Designing an antibody Fv against NinB protein

Target, NinB protein: MSKKEKPNIVVRKTPRGLQPVSGFDAEMLLAAPIGTEFNLVSLTRRSRPQLRTYWKALNEVVKATGKWPTSEKLHDALKRACGYVEIRYNLDGSSYIATDSISFEAMNHEEFCTYMDQAMAKLAEAVGYDPLAFLEAA

Starting design, numbered sequentially along each chain: VH: QVQLVQSGAEVKKPGASVKVSCKASGYTITTYATNWMRQAPGQGLEWMGWILKKYGVTKYADKFQGRVTFTLDTSISTAYMELSRLRSDDTAVYYCARRDKRNFYFRYWGQGTLVTVSS VL: DVVMTQSPLSLPVTLGQPASISCRSSQSLVFFNGSTSLHWYLQKPGQSPQLLIYKVSNRFSGVPDRFSGSGSGTDFTLKISRVEAEDVGVYYCMQVLESSITFGQGTKLEIK

Co-folded model of the target and the binder:
Amino acid sequence: MSKKEKPNIVVRKTPRGLQPVSGFDAEMLLAAPIGTEFNLVSLTRRSRPQLRTYWKALNEVVKATGKWPTSEKLHDALKRACGYVEIRYNLDGSSYIATDSISFEAMNHEEFCTYMDQAMAKLAEAVGYDPLAFLEAA
Amino acid sequence: QVQLVQSGAEVKKPGASVKVSCKASGYTITTYATNWMRQAPGQGLEWMGWILKKYGVTKYADKFQGRVTFTLDTSISTAYMELSRLRSDDTAVYYCARRDKRNFYFRYWGQGTLVTVSS
Amino acid sequence: DVVMTQSPLSLPVTLGQPASISCRSSQSLVFFNGSTSLHWYLQKPGQSPQLLIYKVSNRFSGVPDRFSGSGSGTDFTLKISRVEAEDVGVYYCMQVLESSITFGQGTKLEIK
């Protein structure tokens, strides 16, 4: 999965057809040349609920504990802790760990669930409580 | 409502082991860490560690690493703390506690279990 | 490990007078969002500890407003504006860093 250089354009099916969801999406569509073709992917068919749950859990942990500056920094730390990394090399031959080549938007459902299980376990160990507790009643 | 009920007082000899139980009601014991503290007579509170069963993780305070084991029997909603190779300075009241849902403070405490270690 | 130091360790107070308890940590307890996981408990004679103040200054439900907490960084204070007989017991500060927990030594409050 390659990284995207531009944000996705998001549309919603309405009785009048496909409509941009925001002013940004409308501007992107208007800027496209006449005849431009797009791939249409249903967001309701992706593992978006699990991805949304993941990011919400990270945000809740960051708010509750304050141990990381942002959810993005926590996400990066979790990728490293779970081994979702690439080894890279400096000119002097020393190595370092990178995570910026990993895209979760390209993962299938099974791949993401495997990562999420590992990440939640690592996070629970680091903070001493269930990061998904916000989902439980009472 | 949430309750933590501990096993009764115990008298042990040096070198023995003790296993204190903590029965939880009013919540799912596997999804909250069960914390253990102790308090020697006339002394302050001392944190021993916690167990969070859902993820299979435990944390032991350094002082107790190697002597304490936390376990949990989910079928009876009961947590256990086992302390081995007991010494006279392990005489204390042992508490289990559960954190608050949102914040890491102990909202719910067991009543305490006195363990006396004497020859 | 973080060391929590309370003072005084013994606090005799005349009924109706104010009381002040200090808690100092060996390192800063402030997190990136400005919050601090520093809490205060009261252990009344013969009872398990009970929460008074959480995150430095927030009174727990049912705690009288004569109790207040303050501080930042490494220095924290619990104040009782008018001590009542029911306030007798041992007061503990508690910190949480990296899911590790440390209590202060305790301050025994007595009516003199």

Every structure and outcome here is a computed prediction, and none has been measured.

1. Problem: Characterise the effect of VH Lys101Pro with VL Phe31Ala/Phe32Lys on binding. Solution: Unfavourable: predicted binding suffers, and the starting design remains the working design. VL Phe31 lay against target Thr65, Gly66 and Lys67, and VL Phe32 against target Lys67, Trp68 and Pro69, while VH Lys101 grazed the target's C-terminal tail. The variant cannot be placed reliably. Lost aromatic packing may matter, but no single change can be blamed.

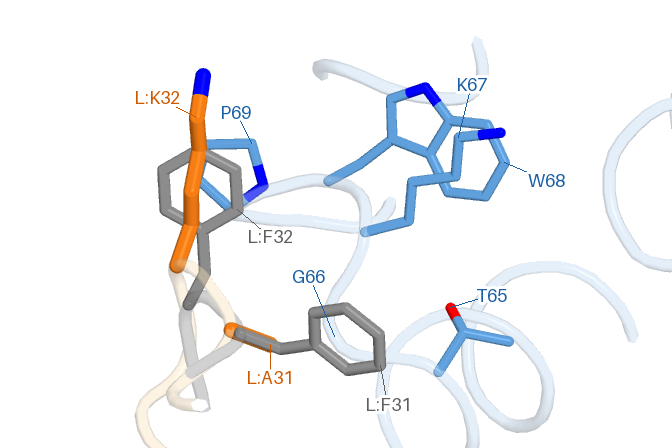
VL Phe31Ala/Phe32Lys beside target Thr65 to Pro69, with old side chains gray, new ones orange and target residues blue. The close-ups each come from a single predicted structure, whose polar contacts are dashed; the text counts only contacts that most of the models share.

2. Problem: Describe the change in predicted affinity resulting from VL Lys55Leu. Solution: Predicted affinity falls, so lysine stays. It only brushed target Ala64, yet with leucine no dependable binding geometry emerges. So light a contact does not explain the loss.

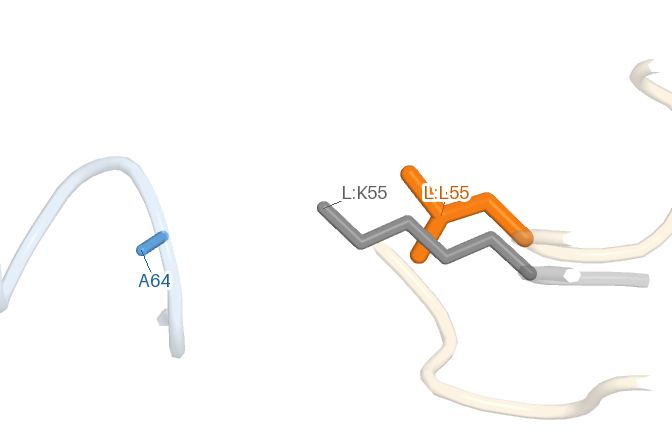
VL Lys55Leu near target Ala64.

3. Problem: Evaluate VH Val57His with VL Asn33Glu/Lys55Glu/Ser99Asp: better binder, worse binder, or equivalent? Solution: A far worse predicted binder, which is discarded. VH Val57 touched target Glu125, VL Asn33 hydrogen-bonded to the backbone of target Lys63, VL Lys55 grazed target Ala64, and VL Ser99 met target Val127. The new contacts are uncertain. Three added carboxylates may be poorly suited to backbone carbonyls and nonpolar side chains.

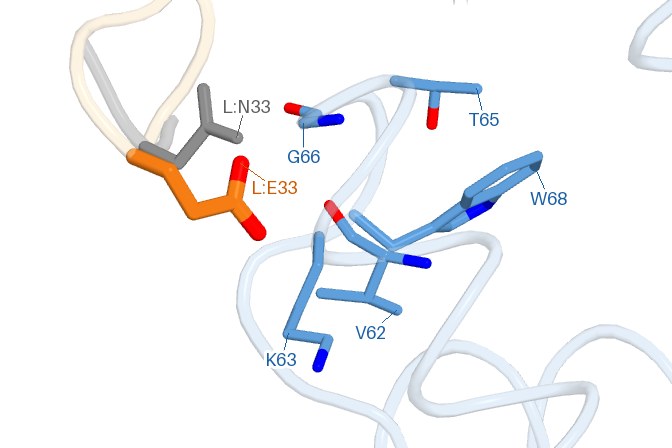
VL Asn33Glu, laid onto the earlier design's pose, near target Val62, Lys63 and Gly66.

4. Problem: Is VH Tyr55Phe predicted to strengthen or weaken binding? Solution: Predicted to weaken it, so tyrosine is retained. Its ring rested against target Met120, Ala121, Ala124, Asp130 and Pro131, and it hydrogen-bonded to Asp130. Phenylalanine lacks only the hydroxyl but yields no convincing complex, suggesting that this site needs the polar bond as well as the ring.

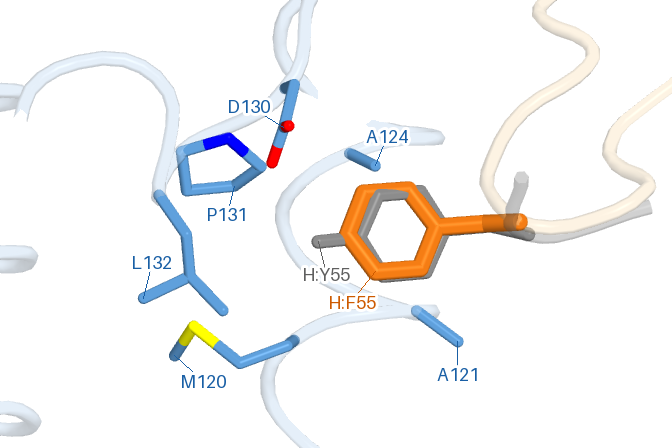
VH Tyr55Phe among target Met120, Ala121, Ala124, Asp130 and Pro131.

5. Problem: If VL Phe31Ala went into the binder, would the complex be more or less stable? Solution: More stable, as modelled, and this becomes the working design. Phenylalanine spanned target Thr65 to Lys67, whereas alanine touches only Gly66. A smaller side chain may let the two loops settle together more easily. This also points to the other changes as the source of the first variant's loss.

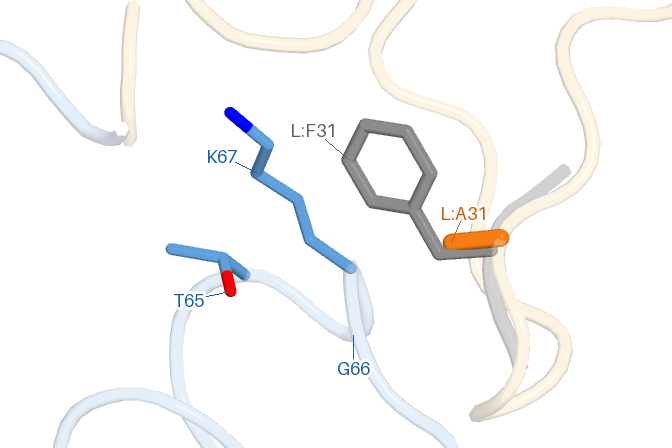
VL Phe31Ala beside target Thr65, Gly66 and Lys67.

6. Problem: Characterise the effect of VH Thr28Lys/Thr31Gln/Trp50Tyr with VL Asn33Tyr on binding. Solution: Very unfavourable: predicted binding suffers greatly, and nothing is kept. VH Thr28 grazed target Glu136, VH Thr31 hydrogen-bonded to it, and VH Trp50 covered target Glu125 and Gly128. VL Asn33 bonded to the target backbone, where tyrosine may be too bulky. Without a trustworthy structure for the variant, the cause stays open.

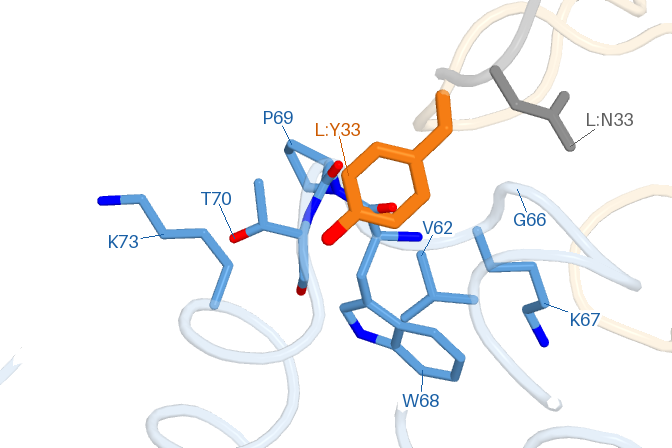
VL Asn33Tyr, laid onto the earlier design's pose, near target Val62, Gly66 and Trp68.

7. Problem: Describe the change in predicted affinity resulting from VH Ala33Ile/Trp50Arg/Tyr55Asn/Arg102Asn. Solution: Predicted affinity falls sharply, and the working design stands. VH Ala33 and Arg102 made only glancing contacts, but VH Trp50 and Tyr55 covered much of the target surface from Met120 to Pro131. Replacing both rings with polar side chains is a plausible cause, although the variant's placement is unresolved.

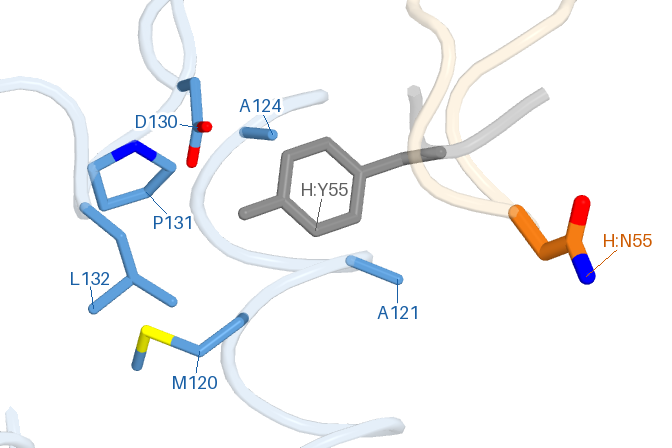
VH Tyr55Asn among target Met120, Ala121, Ala124, Asp130 and Pro131.

8. Problem: Evaluate VH Thr31Ser/Arg102Tyr with VL Ala31Leu/Asn33Asp: better binder, worse binder, or equivalent? Solution: A worse predicted binder, so it is dropped. VH Ser31 keeps the hydrogen bond to target Glu136, backbone bonds appear to target Gly128 and Asp130, and VH Tyr102 skims target Ala64 as arginine did. However, VL Leu31 only brushes target Thr65 and Gly66, and VL Asp33 loses the bond to the backbone of target Lys63. Aspartate lacks asparagine's amide donor, and these VL losses may outweigh the VH gains.

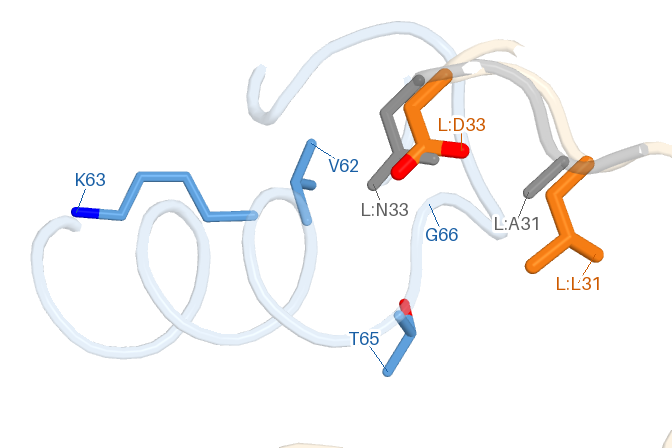
VL Ala31Leu/Asn33Asp beside target Val62, Lys63, Thr65 and Gly66.

9. Problem: Is VH Thr31Asn/Phe104Leu with VL Glu98Leu predicted to strengthen or weaken binding? Solution: Predicted to strengthen it, and all three changes are kept. VH Phe104 scarcely reached target Val127, whereas leucine sits against target Thr65 and Tyr129. VH Asn31 preserves the bond to target Glu136 and VL Leu98 the packing against target Lys67, though VL Asn33 slips off target Gly66. A better nonpolar fit at VH 104 may contribute, but it is not tested alone.

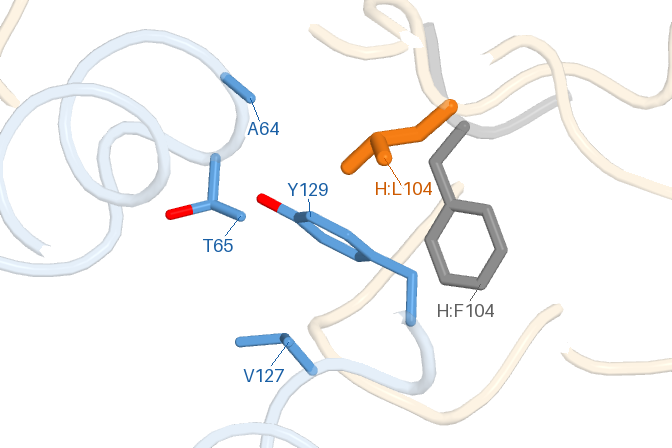
VH Phe104Leu among target Ala64, Thr65, Val127 and Tyr129.

10. Problem: If VH Arg102Leu and VL Ile101Ser went into the binder, would the complex be more or less stable? Solution: It is computed to be more stable, and both enter the working design. VH Arg102 grazed target Ala64, while VL Ile101 and both replacements lack persistent target contacts. Elsewhere, VL Leu97 gains packing against target Lys67 and VH Leu104 loses it against target Thr65. These contacts leave the gain unexplained.

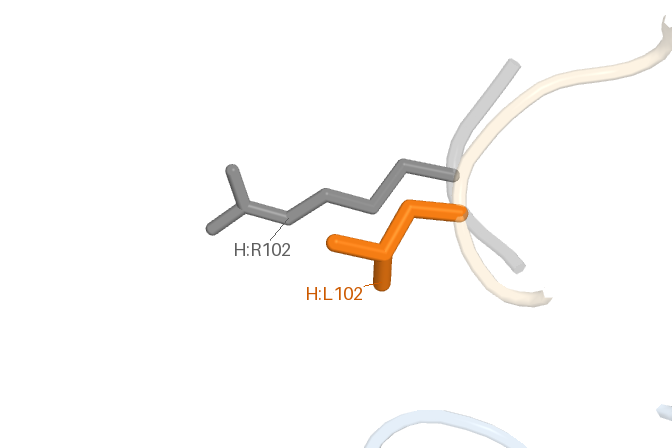
VH Arg102Leu, with no target residue near enough to draw.

11. Problem: Characterise the effect of VL Phe32Val/Asn33Ile on binding. Solution: Unfavourable: predicted binding suffers, and neither change is kept. Valine retains the backbone bond to target Gly66 and the packing against target Lys67 to Pro69. Isoleucine takes over the packing against Gly66, but its side chain cannot replace asparagine's hydrogen bonds to the backbone of target Val62 and Lys63. That loss is a likely cause, though removing the ring may also matter.

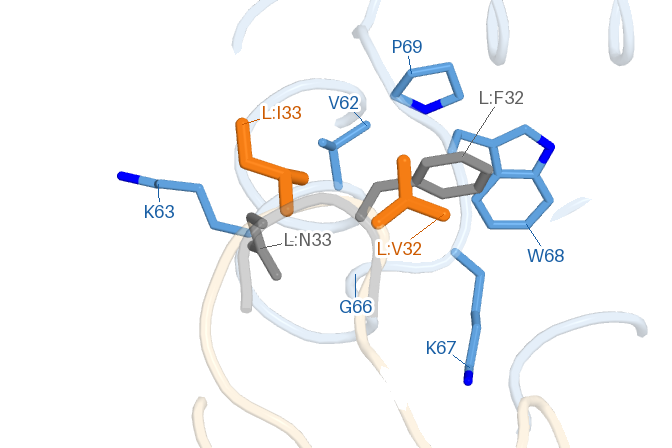
VL Phe32Val/Asn33Ile beside target Val62, Lys63 and Gly66 to Pro69.

12. Problem: Describe the change in predicted affinity resulting from VH Asn31Ser/Tyr32Phe/Val57Lys with VL Ser37Asn. Solution: Predicted affinity rises, and all four are carried forward. VH Lys57 adds a salt bridge to target Glu125, which valine merely touched. VL Asn37 hydrogen-bonds to the backbone of target Ala64, which serine hardly reached. VH Ser31 and Phe32 both lie against target Glu136, though only position 31 keeps its hydrogen bond. Elsewhere, VH Arg98, Lys101 and Leu102 gain contacts with the target's tail, while VH Trp50 and Tyr55 lose some packing. The new polar pairings probably help, but their shares cannot be separated.

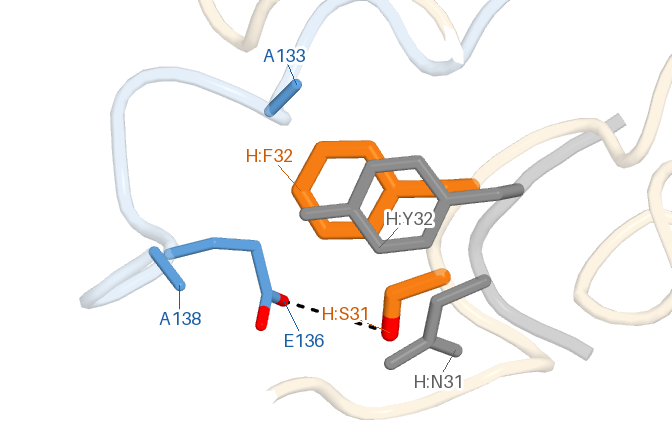
VH Asn31Ser/Tyr32Phe near target Ala133, Glu136 and Ala138.

13. Problem: Evaluate VH Tyr27Leu: better binder, worse binder, or equivalent? Solution: A worse predicted binder, so tyrosine stays. It only skimmed target Ala138, and leucine makes no lasting contact. Despite gains elsewhere, VH Arg98 loses its bond to the backbone of target Ala138, and VH Lys101 its packing against target Ala133 and Glu136. The tyrosine may support the loops that hold the target's tail.

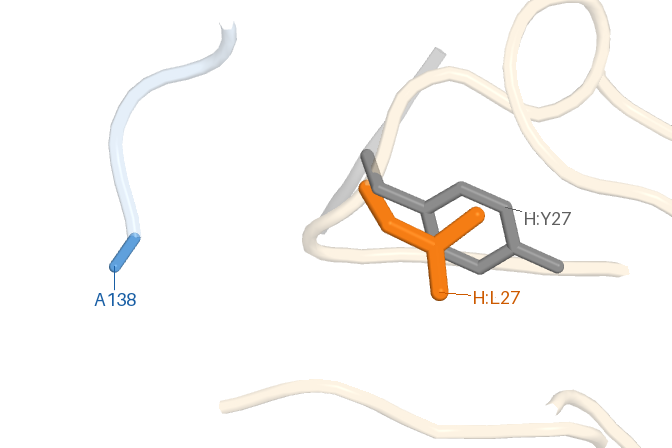
VH Tyr27Leu near target Ala138.

14. Problem: Is VH Arg98Thr predicted to strengthen or weaken binding? Solution: Predicted to weaken it, so arginine stays. Arginine hydrogen-bonded to the backbone of target Ala138, while the shorter threonine has no steady partner on the target. VH Lys101 and Leu102 also lose tail contacts, and gains at target Ala64 and Pro131 evidently do not compensate. Reach and positive charge probably suit this acidic chain end.

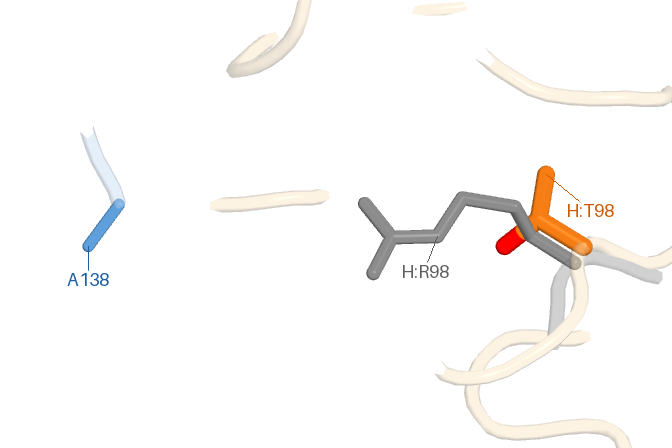
VH Arg98Thr near target Ala138.

The best design is variant 12, which includes the changes from variants 5, 9 and 10. It has a confidently modelled interface and is predicted to bind far better than the starting design.

Final design: VH: QVQLVQSGAEVKKPGASVKVSCKASGYTITSFATNWMRQAPGQGLEWMGWILKKYGKTKYADKFQGRVTFTLDTSISTAYMELSRLRSDDTAVYYCARRDKLNLYFRYWGQGTLVTVSS VL: DVVMTQSPLSLPVTLGQPASISCRSSQSLVAFNGSTNLHWYLQKPGQSPQLLIYKVSNRFSGVPDRFSGSGSGTDFTLKISRVEAEDVGVYYCMQVLLSSSTFGQGTKLEIK

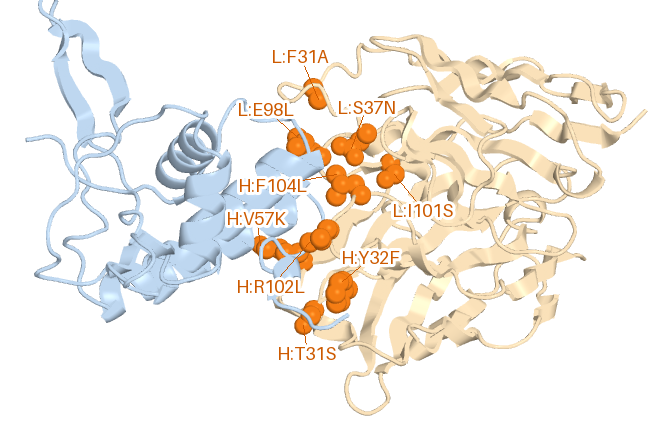
The final complex, with the target pale blue, the binder pale orange and side chains that differ from the start as orange spheres.

Along target Met120 to Asp130, the predictions favour aromatic packing flanked by positive charge. VH Tyr55 supplies a ring and a hydroxyl, VH Trp50 covers target Gly128, and VH Leu52 and Leu104 meet target Tyr129. VH Lys54 and Lys57 pair with target Asp130 and Glu125, respectively.

Along target Val62 to Pro69, they favour a small residue at VL 31 and donors to the target backbone from VL Asn33, Asn37 and Lys55, with nonpolar packing from VL Phe32, Leu97 and Leu98. At the target's tail, they favour long, basic VH Arg98 and Lys101, a hydrogen-bonding residue at VH 31, and VH Tyr27 nearby.

Single changes argue against removing the VH Tyr55 hydroxyl, shortening VH Arg98, or placing leucine at VH 27 or VL 55. The predictions also disfavour replacing VH Trp50, VL Phe32 or VL Asn33, and adding acidic residues to the VL contact loops, although that evidence comes only from combined changes.